# Nanobody contacts on the acidic and hydrophobic face of a post-SET domain protein

The site examined here poses a mixed chemical problem. Acidic side chains lie close to small hydrophobic ones, a few basic residues sit among them, and some of the available hydrogen-bonding groups belong to the target's backbone. A binder must therefore satisfy charge and bury greasy surface within a small area. The target was a post-SET domain-containing protein from Planctomycetia, and the binder was a nanobody. All structures and all effects on binding were computed by a structure prediction model that judged the interface; none were measured.

Target sequence: MRIYPRHLPVIADEPQAEEFRVIDVDDHRGQGVEVLRRFAAGELLFRMNGVLRDYVTQYTLQVGPNEHLDDPYVGGKVLHCCDPNSMLEPRTRCYIAVRDIEPGELLTMDYDLTEDYLFKAFECRCGADNCRGYVAGRLAEVPAVANA

Starting nanobody sequence: QVQLVESGGGLVQAGGSLRLSCAASGRTFSISTMGWFRQAPGKEREFVAAIRWISGSTYYADSVKGRFTISRDNAKNTVYLQMNSLKPEDTAVYYCAAAENIFKPVFAPGSYNYWGQGTQVTVSS

Predicted structure:
Amino acid sequence: MRIYPRHLPVIADEPQAEEFRVIDVDDHRGQGVEVLRRFAAGELLFRMNGVLRDYVTQYTLQVGPNEHLDDPYVGGKVLHCCDPNSMLEPRTRCYIAVRDIEPGELLTMDYDLTEDYLFKAFECRCGADNCRGYVAGRLAEVPAVANA
Amino acid sequence: QVQLVESGGGLVQAGGSLRLSCAASGRTFSISTMGWFRQAPGKEREFVAAIRWISGSTYYADSVKGRFTISRDNAKNTVYLQMNSLKPEDTAVYYCAAAENIFKPVFAPGSYNYWGQGTQVTVSS
């Protein structure tokens, strides 16, 4: 069953409701994408749909220089982790598992590997051993004192 | 810190039902997931069921699917395990657990930061 709304064209390898679900996570993070079946390391998860923009929004993923794919339905809701279980391949717009992923896990990616600048920088609480503490995009200057 | 207190265990005949409760107290705002595990004598602790605190999404071990139901009452910071059609194989100490890190697997004991003391469930034939 299709997750993307009817007005978007059907694309190959788009996410299916039998495999993924958008869930509320908490007030800090908002929503996330839950995996409903096992995926092996290296396996294709899904291809993003959306509207290409030349600016950043809360749900855009950068797919090239000044190219931001706005997916407020699925792909733009994949959460950040400093030790993620997936990656976004910008040229193909596909999420790929970087390790085995079990049903009930949330999908994660490292935003600093794709995003020059985030819509909103944040303090990271992902709990990974290598957590950077603050995520702003790979070209952003990290402030000495975070804004409240 | 989170404290977990289980209740509702006991002796029941096969085919019967029990309802376990787990009350959470302390810094409960940090809980992302609550779960039930069980351990029979001489066996490894095994996953039974889990529920995500905010979404209400539920997860079950195959051995209990269709017979057990996990639920929550957020106002009371309590999770329940309704156990129906009980079998002698369900005999175990049942442990309540709570996890803070939402990115860890719900079925793995290592994902859980806090554990109750356990409640005995005995199913007679």

Residues are numbered sequentially along each chain, not by an antibody scheme. On the target, the acids were D24, D26, E34, E102 and E105, and the hydrophobic residues included I23, V25, L79 and L106. Two nanobody loops, CDR2 and CDR3, faced them. The starting design was the first current lead.

## CDR3 at V25, L106 and C126

The first variant carried two CDR3 edits, N101V and I102L. In the lead, the N101 side chain hydrogen-bonded to the backbone of target C126, while I102 rested against target V25 and L106. With both edits introduced, the predicted verdict for binding was impairment, and the lead was kept. The modelled pose was too uncertain for the new contacts to be read. Valine cannot form the hydrogen bond that asparagine's side chain made, which may have contributed, but the two edits were not separated.

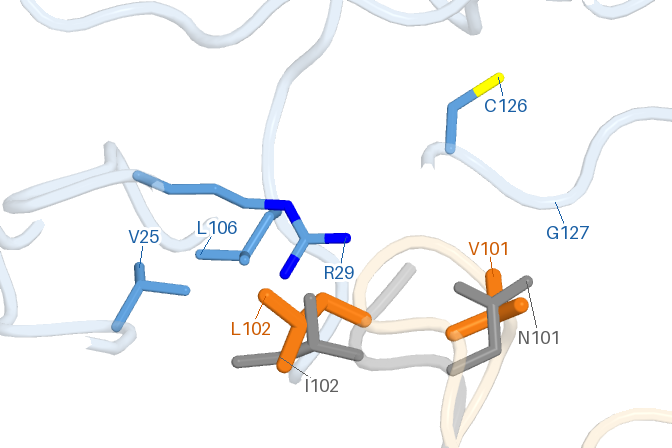
Close-up of N101V and I102L near target residues V25, L106 and C126, with the old side chains gray, the new ones orange and the target's residues blue. Here and below, any dashes link polar atoms that lie close in one sampled model; some don't hold up in repeat predictions, and the text doesn't count them.

## CDR2 beside E34 and D24

The next variant carried Y59H in CDR2. Y59 hydrogen-bonded to target E34 and lay against E34 and G104. Judged against the current lead, Y59H was predicted to confer improved binding to the target, and it became the new lead. H59 kept all of those contacts. Elsewhere, the binder's S57 gained a hydrogen bond to E34, and I102 also reached target R29. Histidine is smaller than tyrosine and can carry positive charge, which probably suits a position beside an acid.

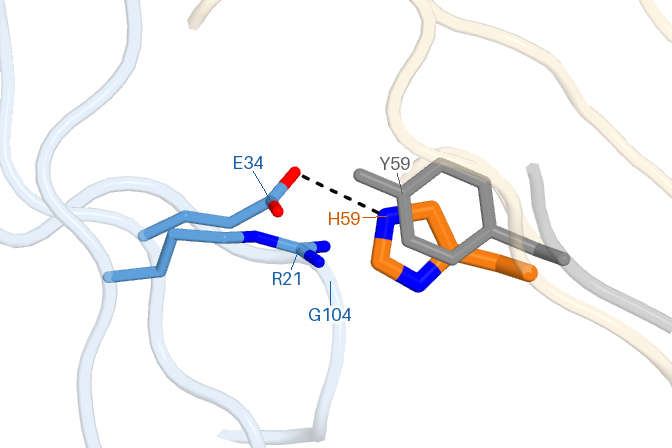
Close-up of Y59H near target residues R21, E34 and G104.

I54L and S57I were then made together. I54 touched target D24 and V25, and S57 held its hydrogen bond to E34. When the pair was introduced, the modelled complex with the target was much weaker, so the lead did not change. No dependable pose emerged from which to read contacts. Isoleucine at 57 has no side-chain group to hydrogen-bond with E34, a plausible part of the loss, though the share due to I54L is unknown.

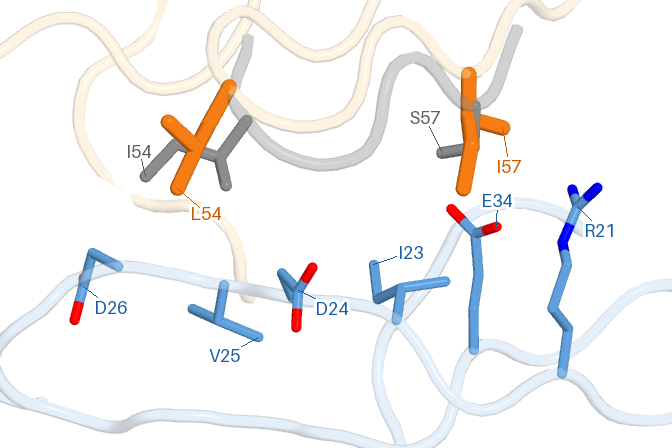
Close-up of I54L and S57I near target residues I23, D24, V25 and E34.

## The CDR3 aromatic between R29 and C126

F103H altered the most broadly connected CDR3 side chain. F103 touched five target residues: R29, L79, L106, T108 and C126. Compared with the current lead, F103H was predicted to reduce affinity for the target by a large margin, and it was not carried forward. Its contacts could not be assigned with any certainty. Histidine is more polar than phenylalanine, which probably suits it poorly to a position beside L79 and L106.

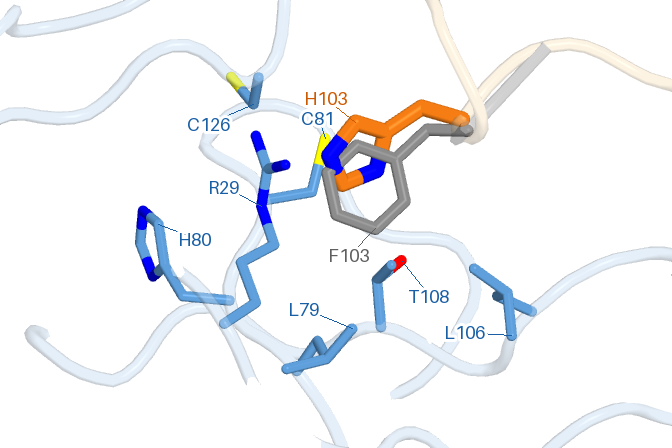
Close-up of F103H, laid onto the earlier design's pose, near target residues R29, L79, L106, T108 and C126.

## CDR2 along I23 and E34

S55G removed a small CDR2 side chain that sat against target I23. The predicted binding call for S55G against the target was a large loss, and the lead stayed in place. The new contacts were not resolved. Glycine has no side chain to offer I23 and makes the backbone more flexible; either could have mattered.

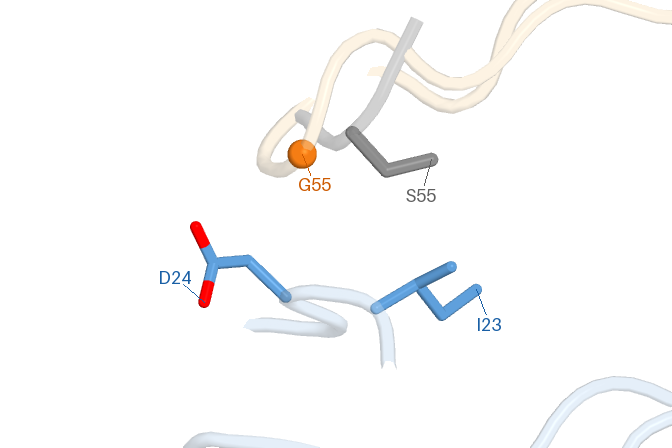
Close-up of S55G near target residues I23 and D24.

The following variant combined S57L with H59Y, the latter restoring the starting residue at 59. In the lead, S57 and H59 both hydrogen-bonded to E34, and H59 also lay against E34 and G104. In terms of predicted binding, the pair was a long step backward from the current lead, which was retained. The pose was again too uncertain to interpret. Leucine cannot hydrogen-bond through its side chain, so the acid probably lost a partner, but this variant alone could not divide the blame.

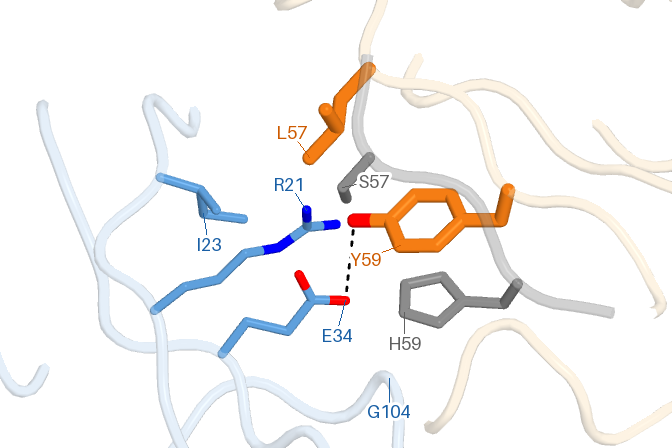
Close-up of S57L and H59Y near target residues R21, I23, E34 and G104.

S55N returned to the serine that touched I23, this time replacing it with a larger polar residue. If S55N was introduced, the predicted verdict for binding was severe impairment, and the lead was unchanged. No reliable contacts could be listed. Asparagine's extra bulk may have been hard to accommodate where serine sat.

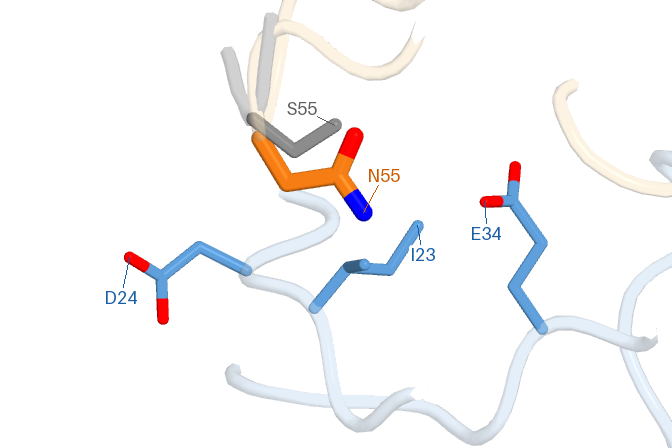
Close-up of S55N, laid onto the earlier design's pose, near target residues I23, D24 and E34.

## CDR3 at E102

F107L changed a CDR3 residue whose phenylalanine ring lay against target E102. Judged against the current lead, F107L was predicted to confer greatly improved binding to the target, and it became the new lead. L107 made only light contact with E102 and P103. The listed contacts therefore do not explain the size of the gain. An aromatic ring was evidently not needed beside this acid, but why leucine did so much better remains open.

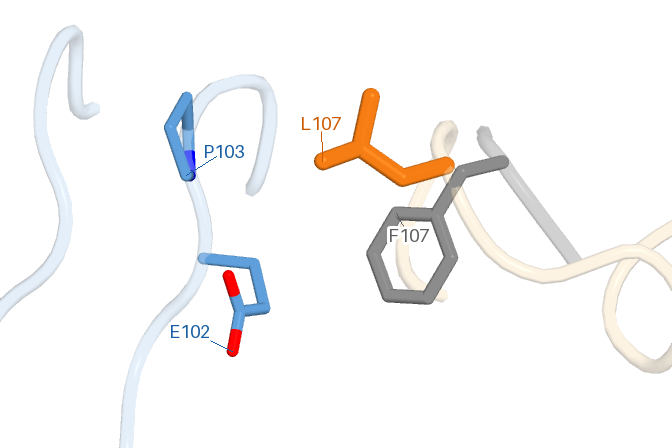
Close-up of F107L near target residues E102 and P103.

## CDR2 and CDR3 on the shared surface

I54S replaced the CDR2 isoleucine that touched D24 and V25. When it was introduced, the modelled complex with the target was weaker, and the lead was kept. S54 gained a hydrogen bond to the backbone of V25 but lost the former side-chain contacts. The new bond apparently did not repay the loss of hydrophobic surface.

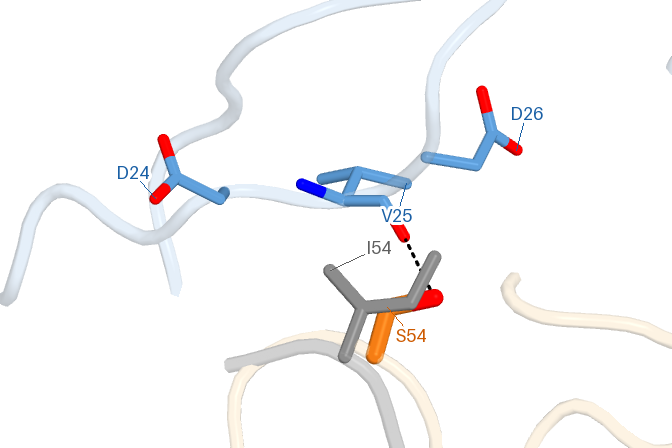
Close-up of I54S near target residues D24, V25 and D26.

S57G and F103M were tested together. S57 supplied a hydrogen bond to E34, and F103 still spanned R29, L79, L106, T108 and C126. Compared with the current lead, the pair was predicted to reduce affinity for the target sharply, and it was set aside. The resulting contacts were unclear. Glycine could not replace serine's side-chain hydrogen bond, but the effect of methionine at 103 cannot be separated from that change.

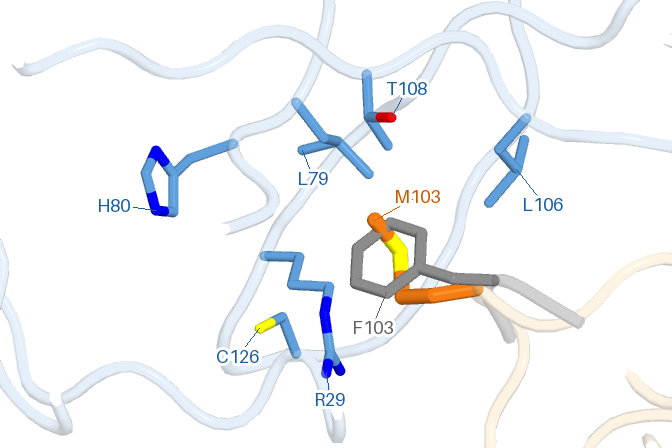
Close-up of F103M from the S57G and F103M variant, near target residues R29, L79, L106, T108 and C126.

The next variant joined H59Y to L107S. H59 hydrogen-bonded to E34 and touched E34 and G104, while L107 lightly met E102 and P103. The predicted binding call for this pair against the target was a large loss, leaving the lead as it was. Y59 kept the contacts of H59, but S107 had no steady target contact. Three others also disappeared: R52 with L106, S57 with E34, and V106 with G104. Serine offers less hydrophobic surface than leucine, though the pair left each edit's share unresolved.

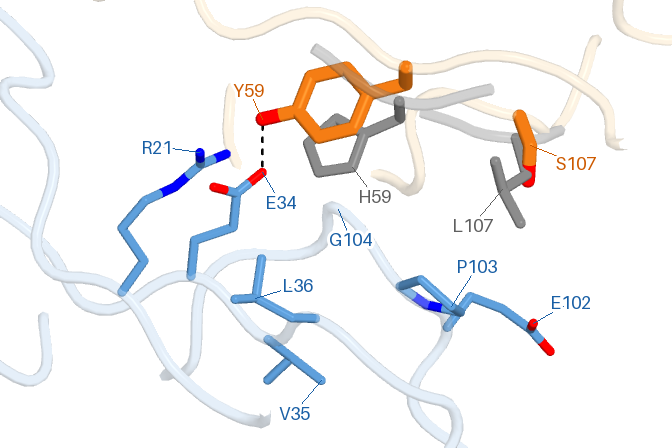
Close-up of H59Y and L107S near target residues E34, E102, P103 and G104.

F103W enlarged the aromatic side chain that touched R29, L79, L106, T108 and C126. In terms of predicted binding, F103W was far behind the current lead, which remained in use. Its pose could not be read with confidence. Tryptophan is hydrophobic but bulkier than phenylalanine, so the space there may be limited.

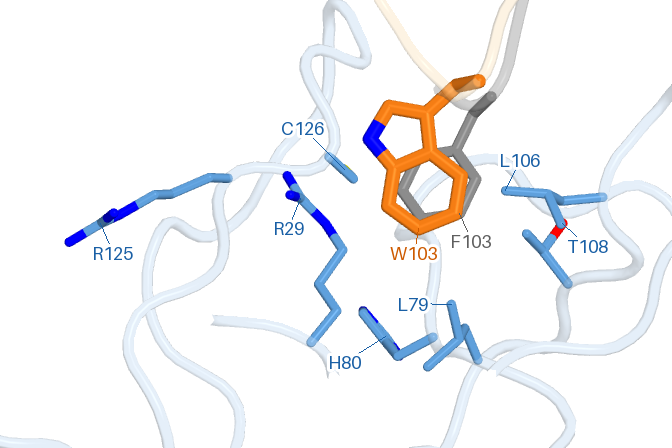
Close-up of F103W near target residues R29, L79, L106, T108 and C126.

H59Y was then made alone, again replacing the histidine that hydrogen-bonded to E34 and touched G104. If H59Y was introduced, the predicted verdict for binding was severe impairment, and the lead stood. Y59 preserved those direct contacts and R52 gained one with I23, but S57 lost its hydrogen bond to E34 and V106 its contact with G104. This isolated a large penalty for tyrosine, consistent with histidine's smaller size and possible positive charge being useful beside E34.

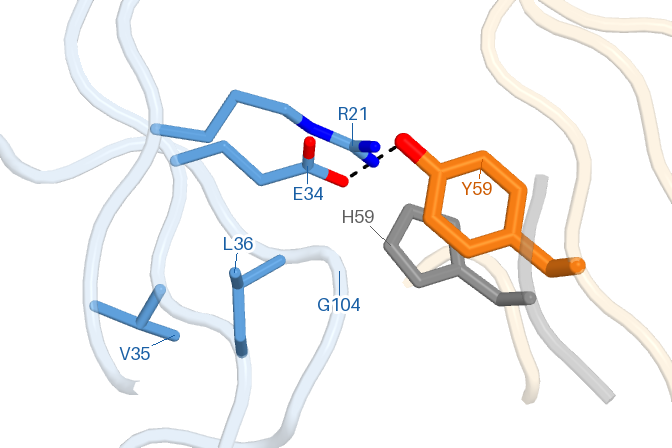
Close-up of H59Y near target residues R21, E34 and G104.

R52E reversed the charge of a central CDR2 side chain. R52 formed a salt bridge with E34, hydrogen-bonded to the backbone of G104 and lay against L106. Judged against the current lead, R52E was predicted to confer greatly diminished binding to the target, and the lead was retained. No trustworthy contacts were available for E52. Placing a second negative charge near E34 would be expected to cause repulsion in place of the salt bridge.

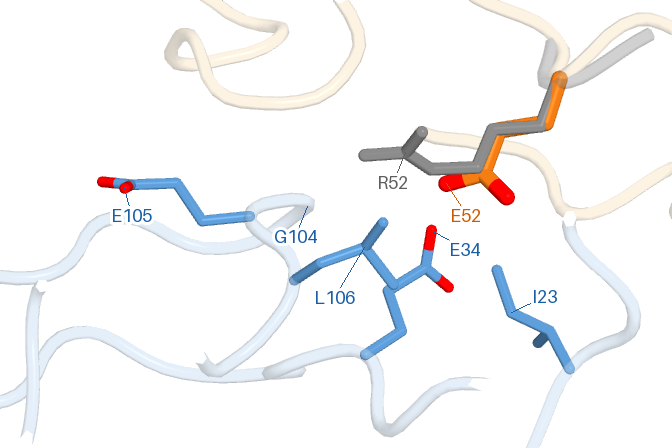
Close-up of R52E, laid onto the earlier design's pose, near target residues E34, G104 and L106.

I102P and F103L were introduced together in CDR3. I102 touched V25, R29 and L106, and F103 touched R29, L79, L106, T108 and C126. With both in place, the modelled complex with the target was tighter, and this variant became the lead. P102 kept V25 and R29, while L103 kept L106, T108 and C126; the binder's I54 lost its contact with V25. Since contacts were lost overall, they do not explain the gain, and neither edit can be credited alone.

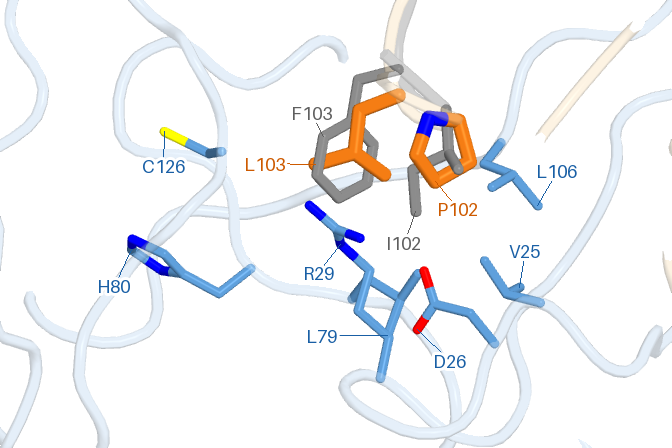
Close-up of I102P and F103L near target residues V25, R29, L79, L106 and C126.

## The best design and what the site favors

That last variant was the best design overall, with a large predicted improvement over the start. It carried Y59H, I102P, F103L and F107L.

Best nanobody sequence: QVQLVESGGGLVQAGGSLRLSCAASGRTFSISTMGWFRQAPGKEREFVAAIRWISGSTHYADSVKGRFTISRDNAKNTVYLQMNSLKPEDTAVYYCAAAENPLKPVLAPGSYNYWGQGTQVTVSS

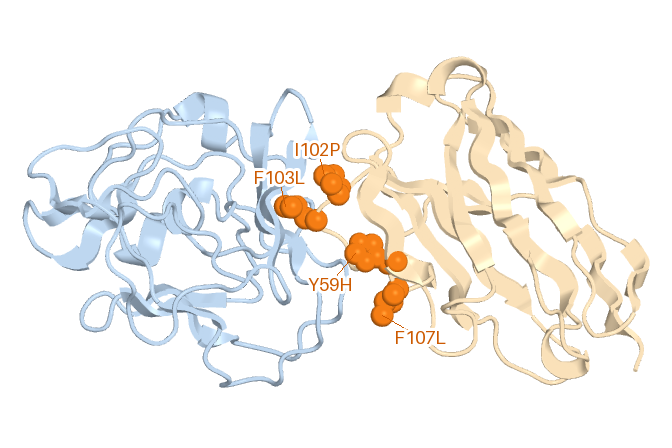
The whole final complex, with the target pale blue, the binder pale orange and the side chains that differ from the start shown as orange spheres.

The predictions favor a CDR2 that answers E34 with positive or hydrogen-bonding groups. Arginine at 52 suits the acid, and glutamate there should be avoided. Histidine at 59 was favored over tyrosine in both directions of the exchange. Serine at 57 is a sensible choice for its hydrogen bond to E34, but it was only ever changed alongside another residue, so its own importance is unproven. Position 55 favored serine over both glycine and asparagine. Position 54 favored isoleucine over serine, which points to a hydrophobic side chain; leucine was tested only in a pair.

In CDR3, position 103 calls for a hydrophobic side chain of moderate size. Histidine and tryptophan were both disfavored, while leucine did well in company with proline at 102. Methionine at 103 and the separate value of that proline remain unsettled. Asparagine at 101 is worth keeping for its bond to the C126 backbone, although N101V was never tested alone. Leucine was strongly favored over phenylalanine at 107, for reasons the contacts do not reveal.